Designing a minibinder against a MazF family regulator from Nitrospira

This site asks a binder to cover leucines, prolines and exposed backbone that lie among arginines and lysines. The chemical problem is to bury the nonpolar patches without stranding the charges and hydrogen-bonding groups beside them. The target is a MazF family transcriptional regulator from an unclassified Nitrospira, possibly just one domain of it. All structures and binding changes described here are computational predictions, not observations.

Target sequence: MFQPCEVVLLPFPFSDLSSTKRRPALILRSLETYGDIVALAVTSRSGHPAGVPLESVDFELGSLPKLSWVRCDQLHTFDQSLILGRIGKLTPEAYRRVLKAVCSGLGCVGGS

Starting binder sequence: MIVIFIKAEDWEEFLEKAFTILKSKGSDNYRAYYKDEDGEFYEAYLDKKGYLRSRTVKEPVLQ

Structure prediction before any mutation:
């Protein structure tokens, strides 16, 4: 049972359709009824316009061995059976920062 | 403690290979290591909760 805030290893497709490699990914949502998750790519490459940095203080459990960024513009849905394993879990504060960036990039505007 | 060295092109491949191998061992008595192109070592192990823990280290722990 995988939960939001968890960082996992799963097969994330690259833009070139010729390869899939297992990469860190942040779970945004678990659709428990169907076993699907919504996840964001995590990369150690800097310079992405929608990248939110993850540092060791941002993890409640575990960590990544290198400074990394959540690609808040790369959402994908996966069957959770594709998850190889758990790497860590973000603090609630770090997770909220990621959600804010995702919502901003999608143009999510609440009634105000 | 048993030390394993894994051949990998980058730290993400190392984590994938480490997770696969360490799960097959069925024991938390193993530590996996990878040395990158810059000479930095990466260490990985499965903790008791099943998380793949990893960090950079100066050199492997041999005991």
């Amino acid at each position: 049972m995988f939960q939001p805030c968890e960082v996992v290893l799963l097969p994330f497709p690259f833009s070139d359709l010729s390869s899939t490699k297992r990469r860190p990914a942040l779970i945004l949502r678990s659709l428990e009824t169907y076993g699907d998750i919504v996840a964001l790519a995590v990369t150690s490459r800097s310079g992405h316009p929608a990248g939110v940095p993850l540092e060791s203080v941002d993890f409640e459990l575990g960590s990544l061995p290198k400074l990394s960024w959540v690609r808040c513009d790369q959402l994908h849905t996966f069957d959770q059976s594709l998850i190889l394993g758990r790497i860590g879990k973000l603090t609630p504060e770090a997770y909220r920062r990621v959600l804010k960036a995702v919502c901003s990039g999608l143009g999510c505007v609440g009634g105000s | 403690m048993i030390v394993i060295f894994i051949k990998a092109e980058d730290w993400e491949e190392f984590l994938e290979k480490a997770f696969t191998i360490l799960k097959s061992k069925g024991s938390d008595n193993y530590r996996a290591y990878y040395k990158d192109e810059d000479g930095e070592f990466y260490e990985a192990y499965l903790d008791k909760k099943g998380y793949l823990r990893s960090r950079t280290v100066k050199e492997p722990v041999l005991q």

The 63-residue binder meets the target with its first helix and its third and fourth strands. Mutations always refer to the binder. Each design is built on, and compared with, the best so far, called the baseline.

The first design is E12Y/L52H. Helix residue Glu12 forms a salt bridge with target Arg23, while Leu52, on the fourth strand, hydrogen-bonds backbone to backbone with target Arg86. By the score, the pair is far inferior. No reliable bound arrangement emerges, so neither mutation can be singled out.

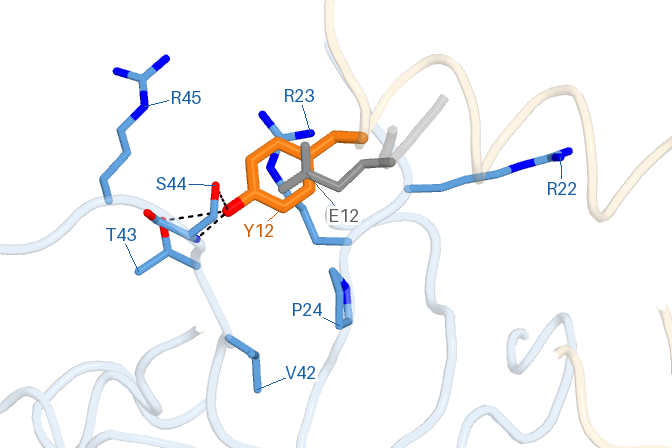
E12Y near target Arg23, Pro24 and Ser44, with the old side chain gray, the new one orange and target residues blue. In every panel, a dashed line is a polar contact in that particular model; the text goes by what most predictions agree on, which may be fewer bonds.

K23I/S54E alters Lys23, a helix residue grazing target Leu84, and Ser54, which lies against target Pro65 and makes a backbone hydrogen bond to Ser63. The score rates it far inferior. The model cannot place the binder with confidence; a glutamate may be hard to fit where the fourth strand runs so close to the target.

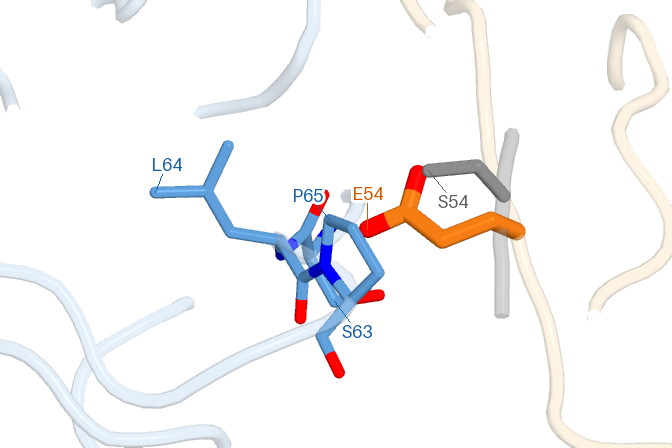
S54E beside target Ser63, Leu64 and Pro65.

Next comes F19M/T20E, in the helix. Phe19 rests on target Leu84 and Gly85, and Thr20 just reaches Leu84. This design is superior by the score and becomes the baseline. Met19 keeps the old contacts and adds target Leu9 and Arg86, while Glu20 lies against Leu84 and forms a salt bridge with Arg22. A flexible nonpolar chain and an added acid both plausibly suit this patch, though their shares are unknown.

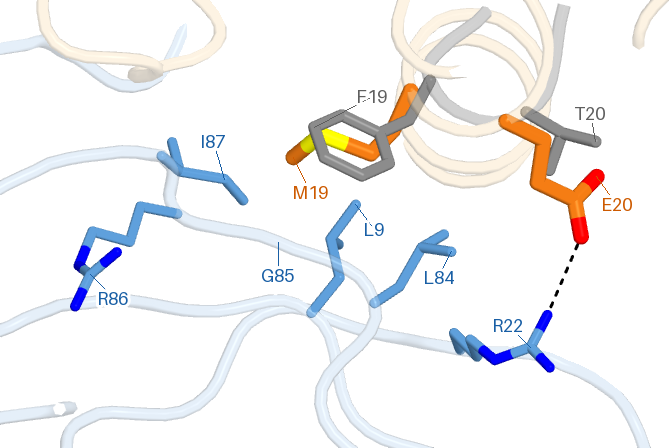
F19M/T20E with target Leu9, Arg22, Leu84, Gly85 and Arg86.

W11M/E16D shrinks two helix residues. Trp11 covers target Ser44, Leu64, Pro65 and Lys66; Glu16 pairs with the charge of target Arg22 and hydrogen-bonds to its backbone. The result is inferior by the score. Met11 touches the same residues, and Asp16 keeps the salt bridge but loses the backbone bond. Contacts elsewhere are both gained and lost. The smaller methionine may cover its patch less fully, but either mutation could be responsible.

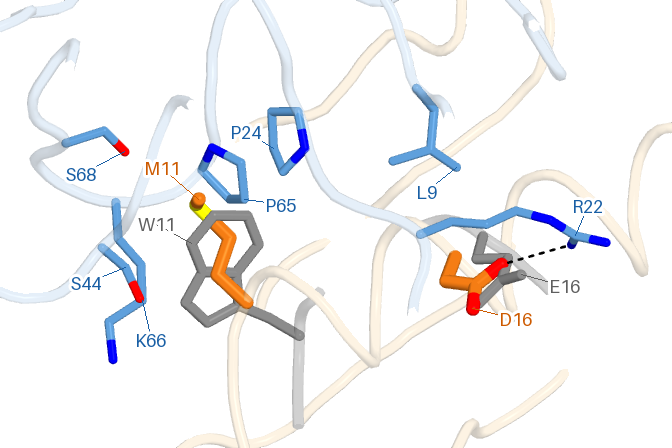
W11M/E16D near target Arg22, Ser44, Pro65 and Lys66.

E9V/D10N removes two loop acids that have no lasting contact with the target. The score is essentially unchanged, and the baseline stays. The replacements make no steady contact either, which probably explains the indifference.

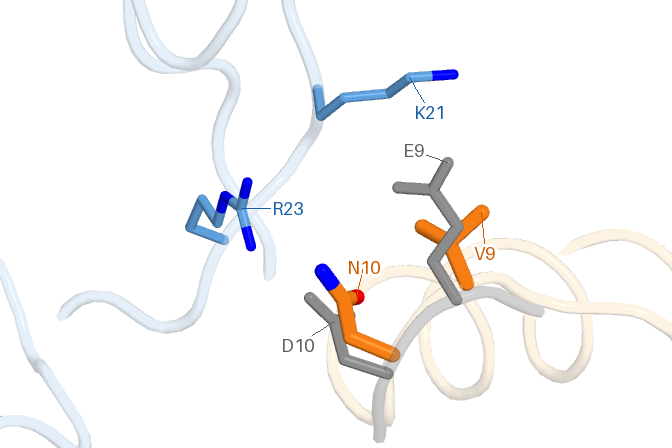
E9V/D10N with target Lys21 and Arg23.

E9L/E16R changes the same loop glutamate and reverses the charge of Glu16, the partner of target Arg22. It scores as inferior. Leu9 of the binder finds no partner, and Arg16 still touches Arg22 but without the salt bridge or hydrogen bond. Losing that pairing is the likely cost.

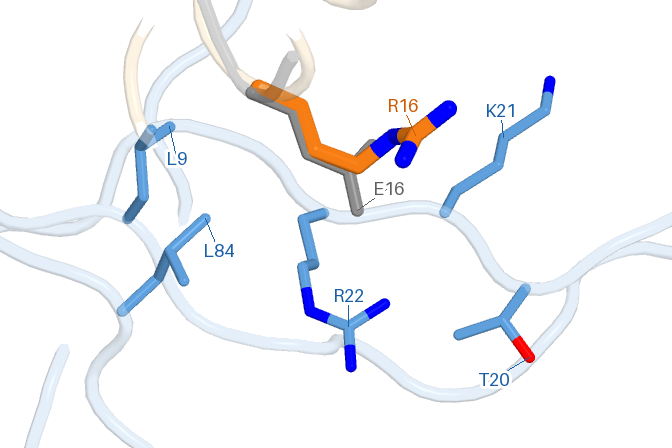
E16R near target Lys21, Arg22 and Leu84.

In E40D/Y51D/L52M, all three mutations fall in strands. Glu40 pairs with target Lys66, and Leu52 bonds to the backbone of Arg86. Tyr51 hydrogen-bonds to target Glu6 and lies across Leu61, Arg86 and Gly88. By the score this is far inferior. Asp40 no longer holds Lys66, while Met52 preserves the backbone bond. Asp51 gains a salt bridge to Arg86 but gives up the ring's other contacts, probably a poor exchange. Binder Glu20 also loses its partners.

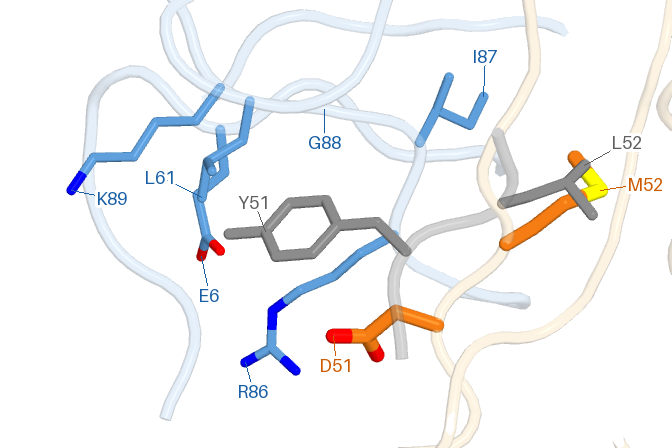
Y51D/L52M with target Glu6, Leu61, Arg86 and Gly88.

M19E/S54T replaces Met19, which sits among target Leu9, Leu84, Gly85 and Arg86, and Ser54, which meets target Ser63 and Pro65. The design comes out far inferior by the score. The binder shifts position: Glu19 reaches Arg22 but lays a charge against the two leucines, and Thr54 loses the backbone bond. Either change could have unsettled the fit.

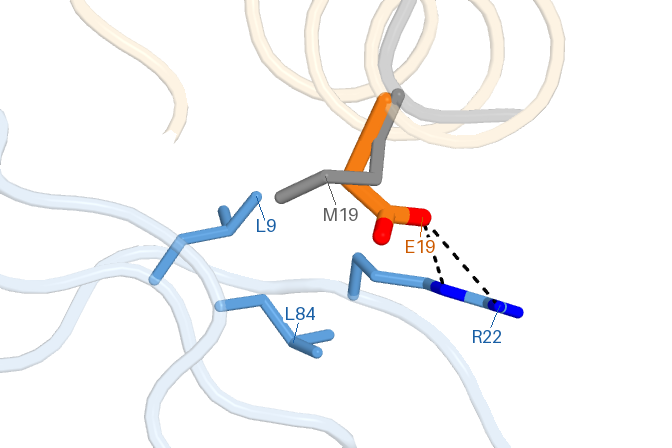
M19E with target Leu9, Arg22 and Leu84, the old binder superimposed on the new pose.

E16R/Y42R puts arginines in place of Glu16, paired with target Arg22, and Tyr42, which lies on target Pro65 and Lys66 from the third strand. The score finds it far inferior. No trustworthy complex is predicted, perhaps because each new positive charge would face another on the target.

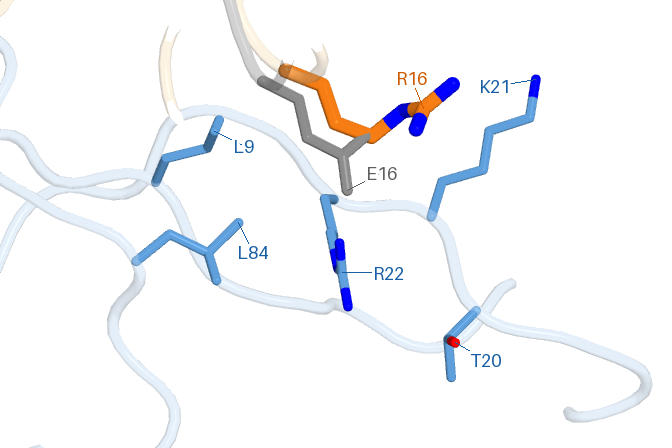
E16R beside target Lys21, Arg22 and Leu84.

E12F/E16D changes the helix glutamates that pair with target Arg23 and Arg22, respectively. Superior by the score, it is the new baseline. Phe12 trades a salt bridge for broad contact with target Arg23, Pro24, Val42, Thr43 and Ser44, while Asp16 stays paired with Arg22. Burying that surface may outweigh the lost polar contacts, including the bond from binder Ser54. The similar tyrosine fared badly here, but it came with L52H.

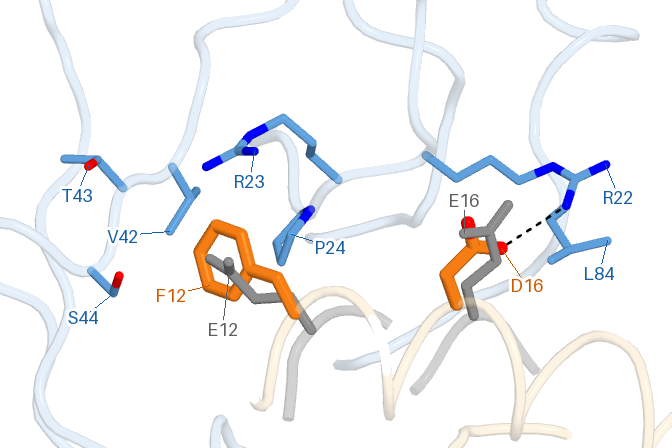
E12F/E16D with target Arg22, Arg23, Pro24, Val42, Thr43 and Ser44.

K23N/L52F concerns Lys23, now hydrogen-bonded to the backbone of target Leu84, and Leu52, bonded to that of Arg86. It is far inferior by the score. Both bonds survive, although binder Met19, Glu40 and Tyr51 lose contacts and others appear. The contacts do not clearly explain so large a drop.

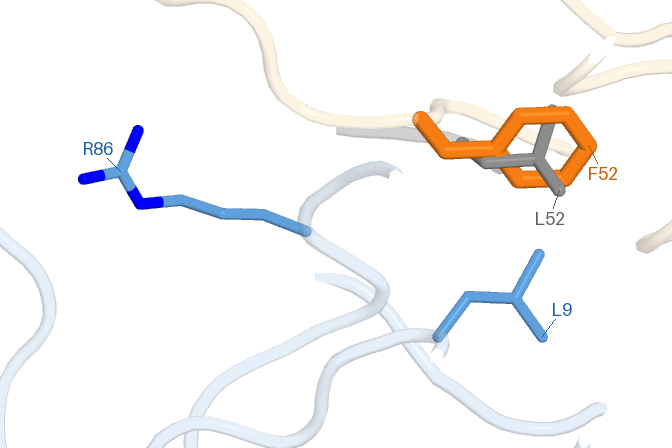
L52F near target Leu9 and Arg86.

W11M/K23Q/T56V changes Trp11, spread over target Ser44, Leu64, Pro65 and Lys66; Lys23, bonded to target Leu84; and Thr56, which touches Lys66 from the fourth strand. The score is about level, so nothing is carried forward. Met11 retains only Pro65 and Lys66, but Gln23 keeps its bond and leans on Leu84, Val56 adds Pro65, and binder Tyr42 hydrogen-bonds to Lys66. Gains and losses may cancel.

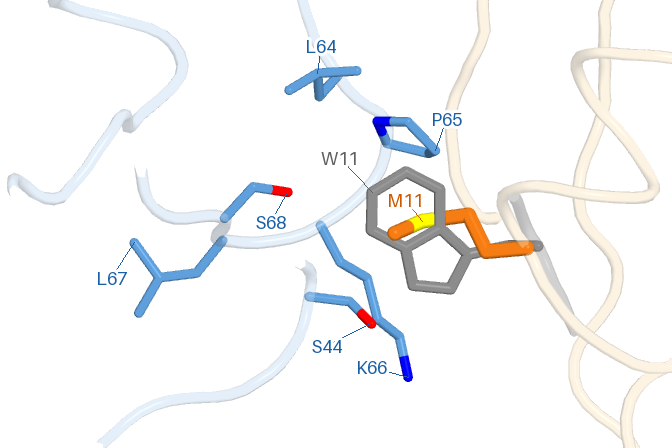
W11M with target Ser44, Leu64, Pro65 and Lys66.

W11M/K23Q repeats the changes facing target Pro65 and Leu84 while leaving Thr56 in place. This version is inferior by the score. Met11 again misses target Ser44 and Leu64, and binder Glu40 loses its salt bridge. The comparison suggests that Val56 compensates for a smaller residue at position 11, perhaps by helping to cover Pro65.

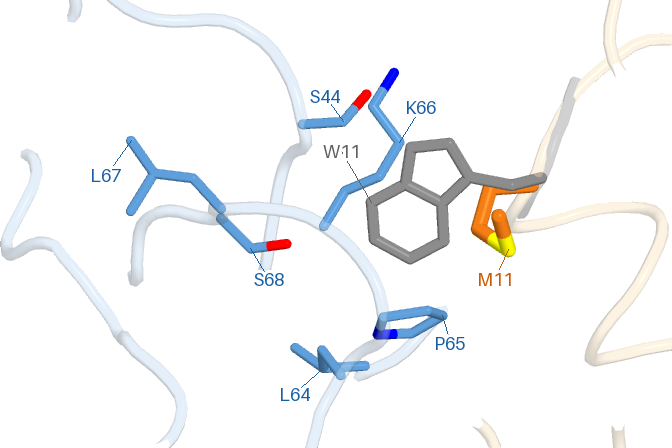
W11M near target Ser44, Leu64, Pro65 and Lys66.

D16E/K35R/T56V lengthens the acid paired with target Arg22, alters the second strand's Lys35, which has no steady partner, and replaces Thr56 beside target Lys66. The score hardly moves, and the baseline stands. Glu16 regains the bond to the Arg22 backbone, Arg35 stays unengaged and Val56 touches Lys66. Either acid seems to serve at 16, which points to Phe12 as the source of the earlier gain.

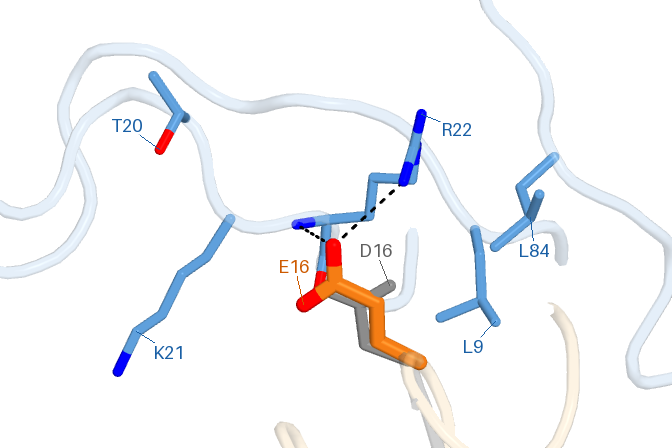
D16E with target Lys21, Arg22 and Leu84.

M1S/K23Q/R53N changes the unengaged Met1, the Lys23 that bonds to target Leu84, and Arg53, which lies against target Gly62 on the fourth strand. The score judges it superior, and all three enter the baseline. Gln23 and Asn53 keep the old contacts, and binder Ser54 recovers its bond to target Ser63, though Phe12 loses touch with Val42. Shedding two positive charges may help against this basic surface, but no mutation is isolated.

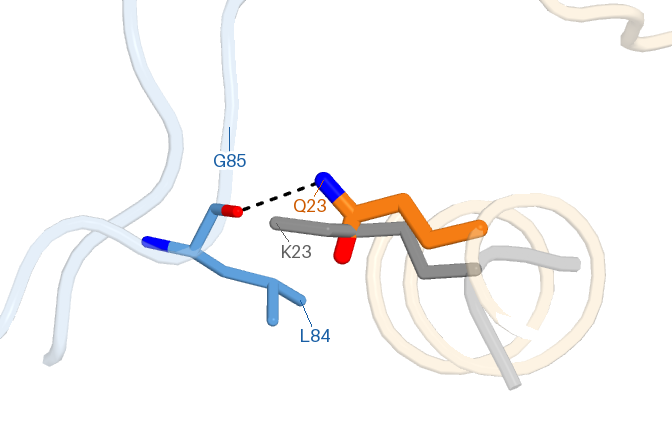
K23Q beside target Leu84 and Gly85.

E9R/Q23H/Y42H replaces the free loop residue Glu9, Gln23 at the backbone of target Leu84, and Tyr42 on target Pro65 and Lys66. By the score, the design is far inferior. Arg9 comes close to the like charge of target Lys21, His23 loses the hydrogen bond, and His42 keeps the tyrosine's partners. Repulsion and lost bonds probably add up.

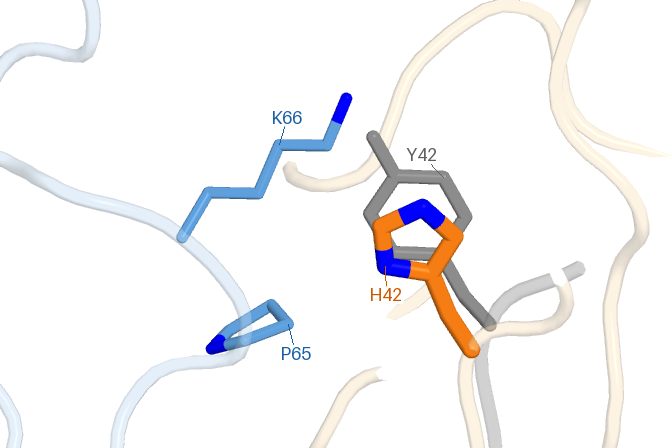
Y42H with target Pro65 and Lys66.

E13D/M19P/Y51F involves Glu13, which brushes target Lys21; Met19, among the target leucines; and Tyr51, whose hydroxyl can bond to target Glu6. The outcome is far inferior by the score. There is no dependable pose to inspect. Proline could disrupt the helix, and phenylalanine lacks the hydroxyl, but the effects cannot be separated.

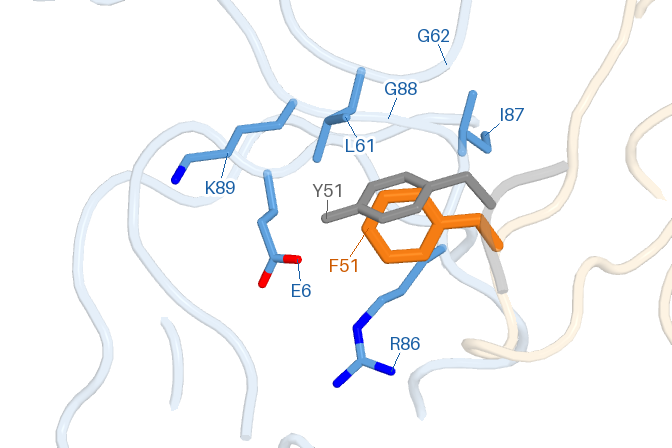
Y51F near target Glu6, Leu61, Arg86 and Gly88.

E13D/T56V changes Glu13, at the fringe of target Lys21, and Thr56, against Lys66. The score is comparable, and the baseline is kept. Asp13 has no steady contact, while Val56 still touches Lys66, suggesting that the threonine hydroxyl is dispensable.

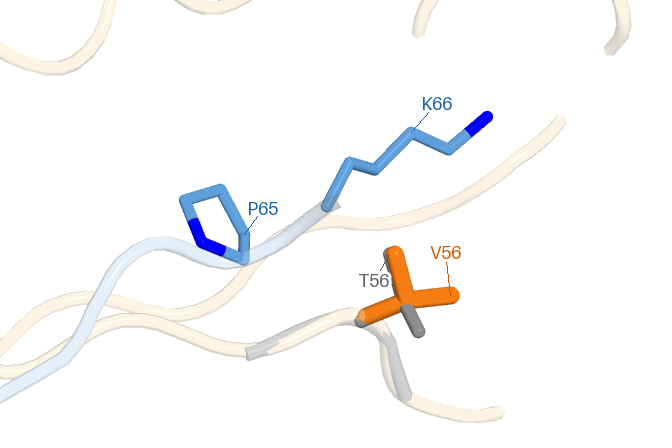
T56V beside target Pro65 and Lys66.

E13D/G26A shortens the same acid near target Lys21 and changes Gly26, a loop residue without a target partner. Again the score shows no real difference. Asp13 only grazes Lys21 and Ala26 stays unengaged, so both positions appear peripheral.

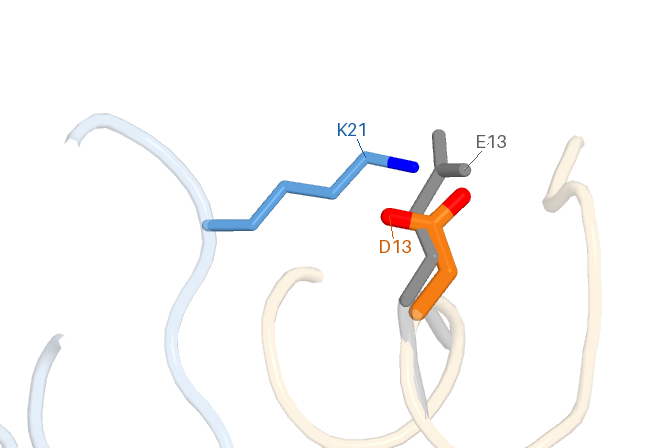
E13D with target Lys21.

The best design overall carries M1S/E12F/E16D/F19M/T20E/K23Q/R53N. It is far superior to the start by the score, and its interface is predicted with confidence.

Final binder sequence: SIVIFIKAEDWFEFLDKAMEILQSKGSDNYRAYYKDEDGEFYEAYLDKKGYLNSRTVKEPVLQ

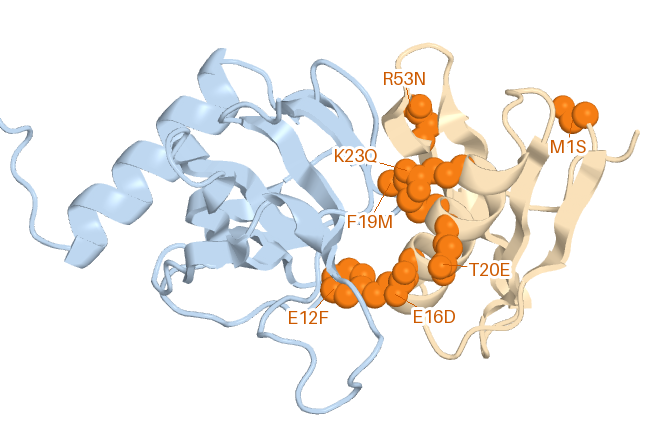
The final complex, with the target pale blue, the binder pale orange and side chains that differ from the start as orange spheres.

The predictions favor a binder helix with a large aromatic at 11 over target Leu64 and Pro65, phenylalanine at 12 over Pro24, and methionine at 19 between Leu9 and Leu84. Around these, they favor acids at 16 and 20 for target Arg22, and glutamine at 23 for the Leu84 backbone. On the strands, the preferred design keeps Tyr51 for its ring and its bond to target Glu6, Leu52 and a small Ser54 for backbone bonding, a neutral Asn53, and Glu40 and Tyr42 at target Lys66. Position 56 accepts threonine or valine, and 10, 13, 26 and 35 tolerate the modest changes tried. Although the evidence comes from combined mutations, the predictions argue against positive charges facing target Lys21, Arg22 or Lys66, an acid or proline at 19, larger side chains at 54, aromatic rings at 52, and removing the ring at 51.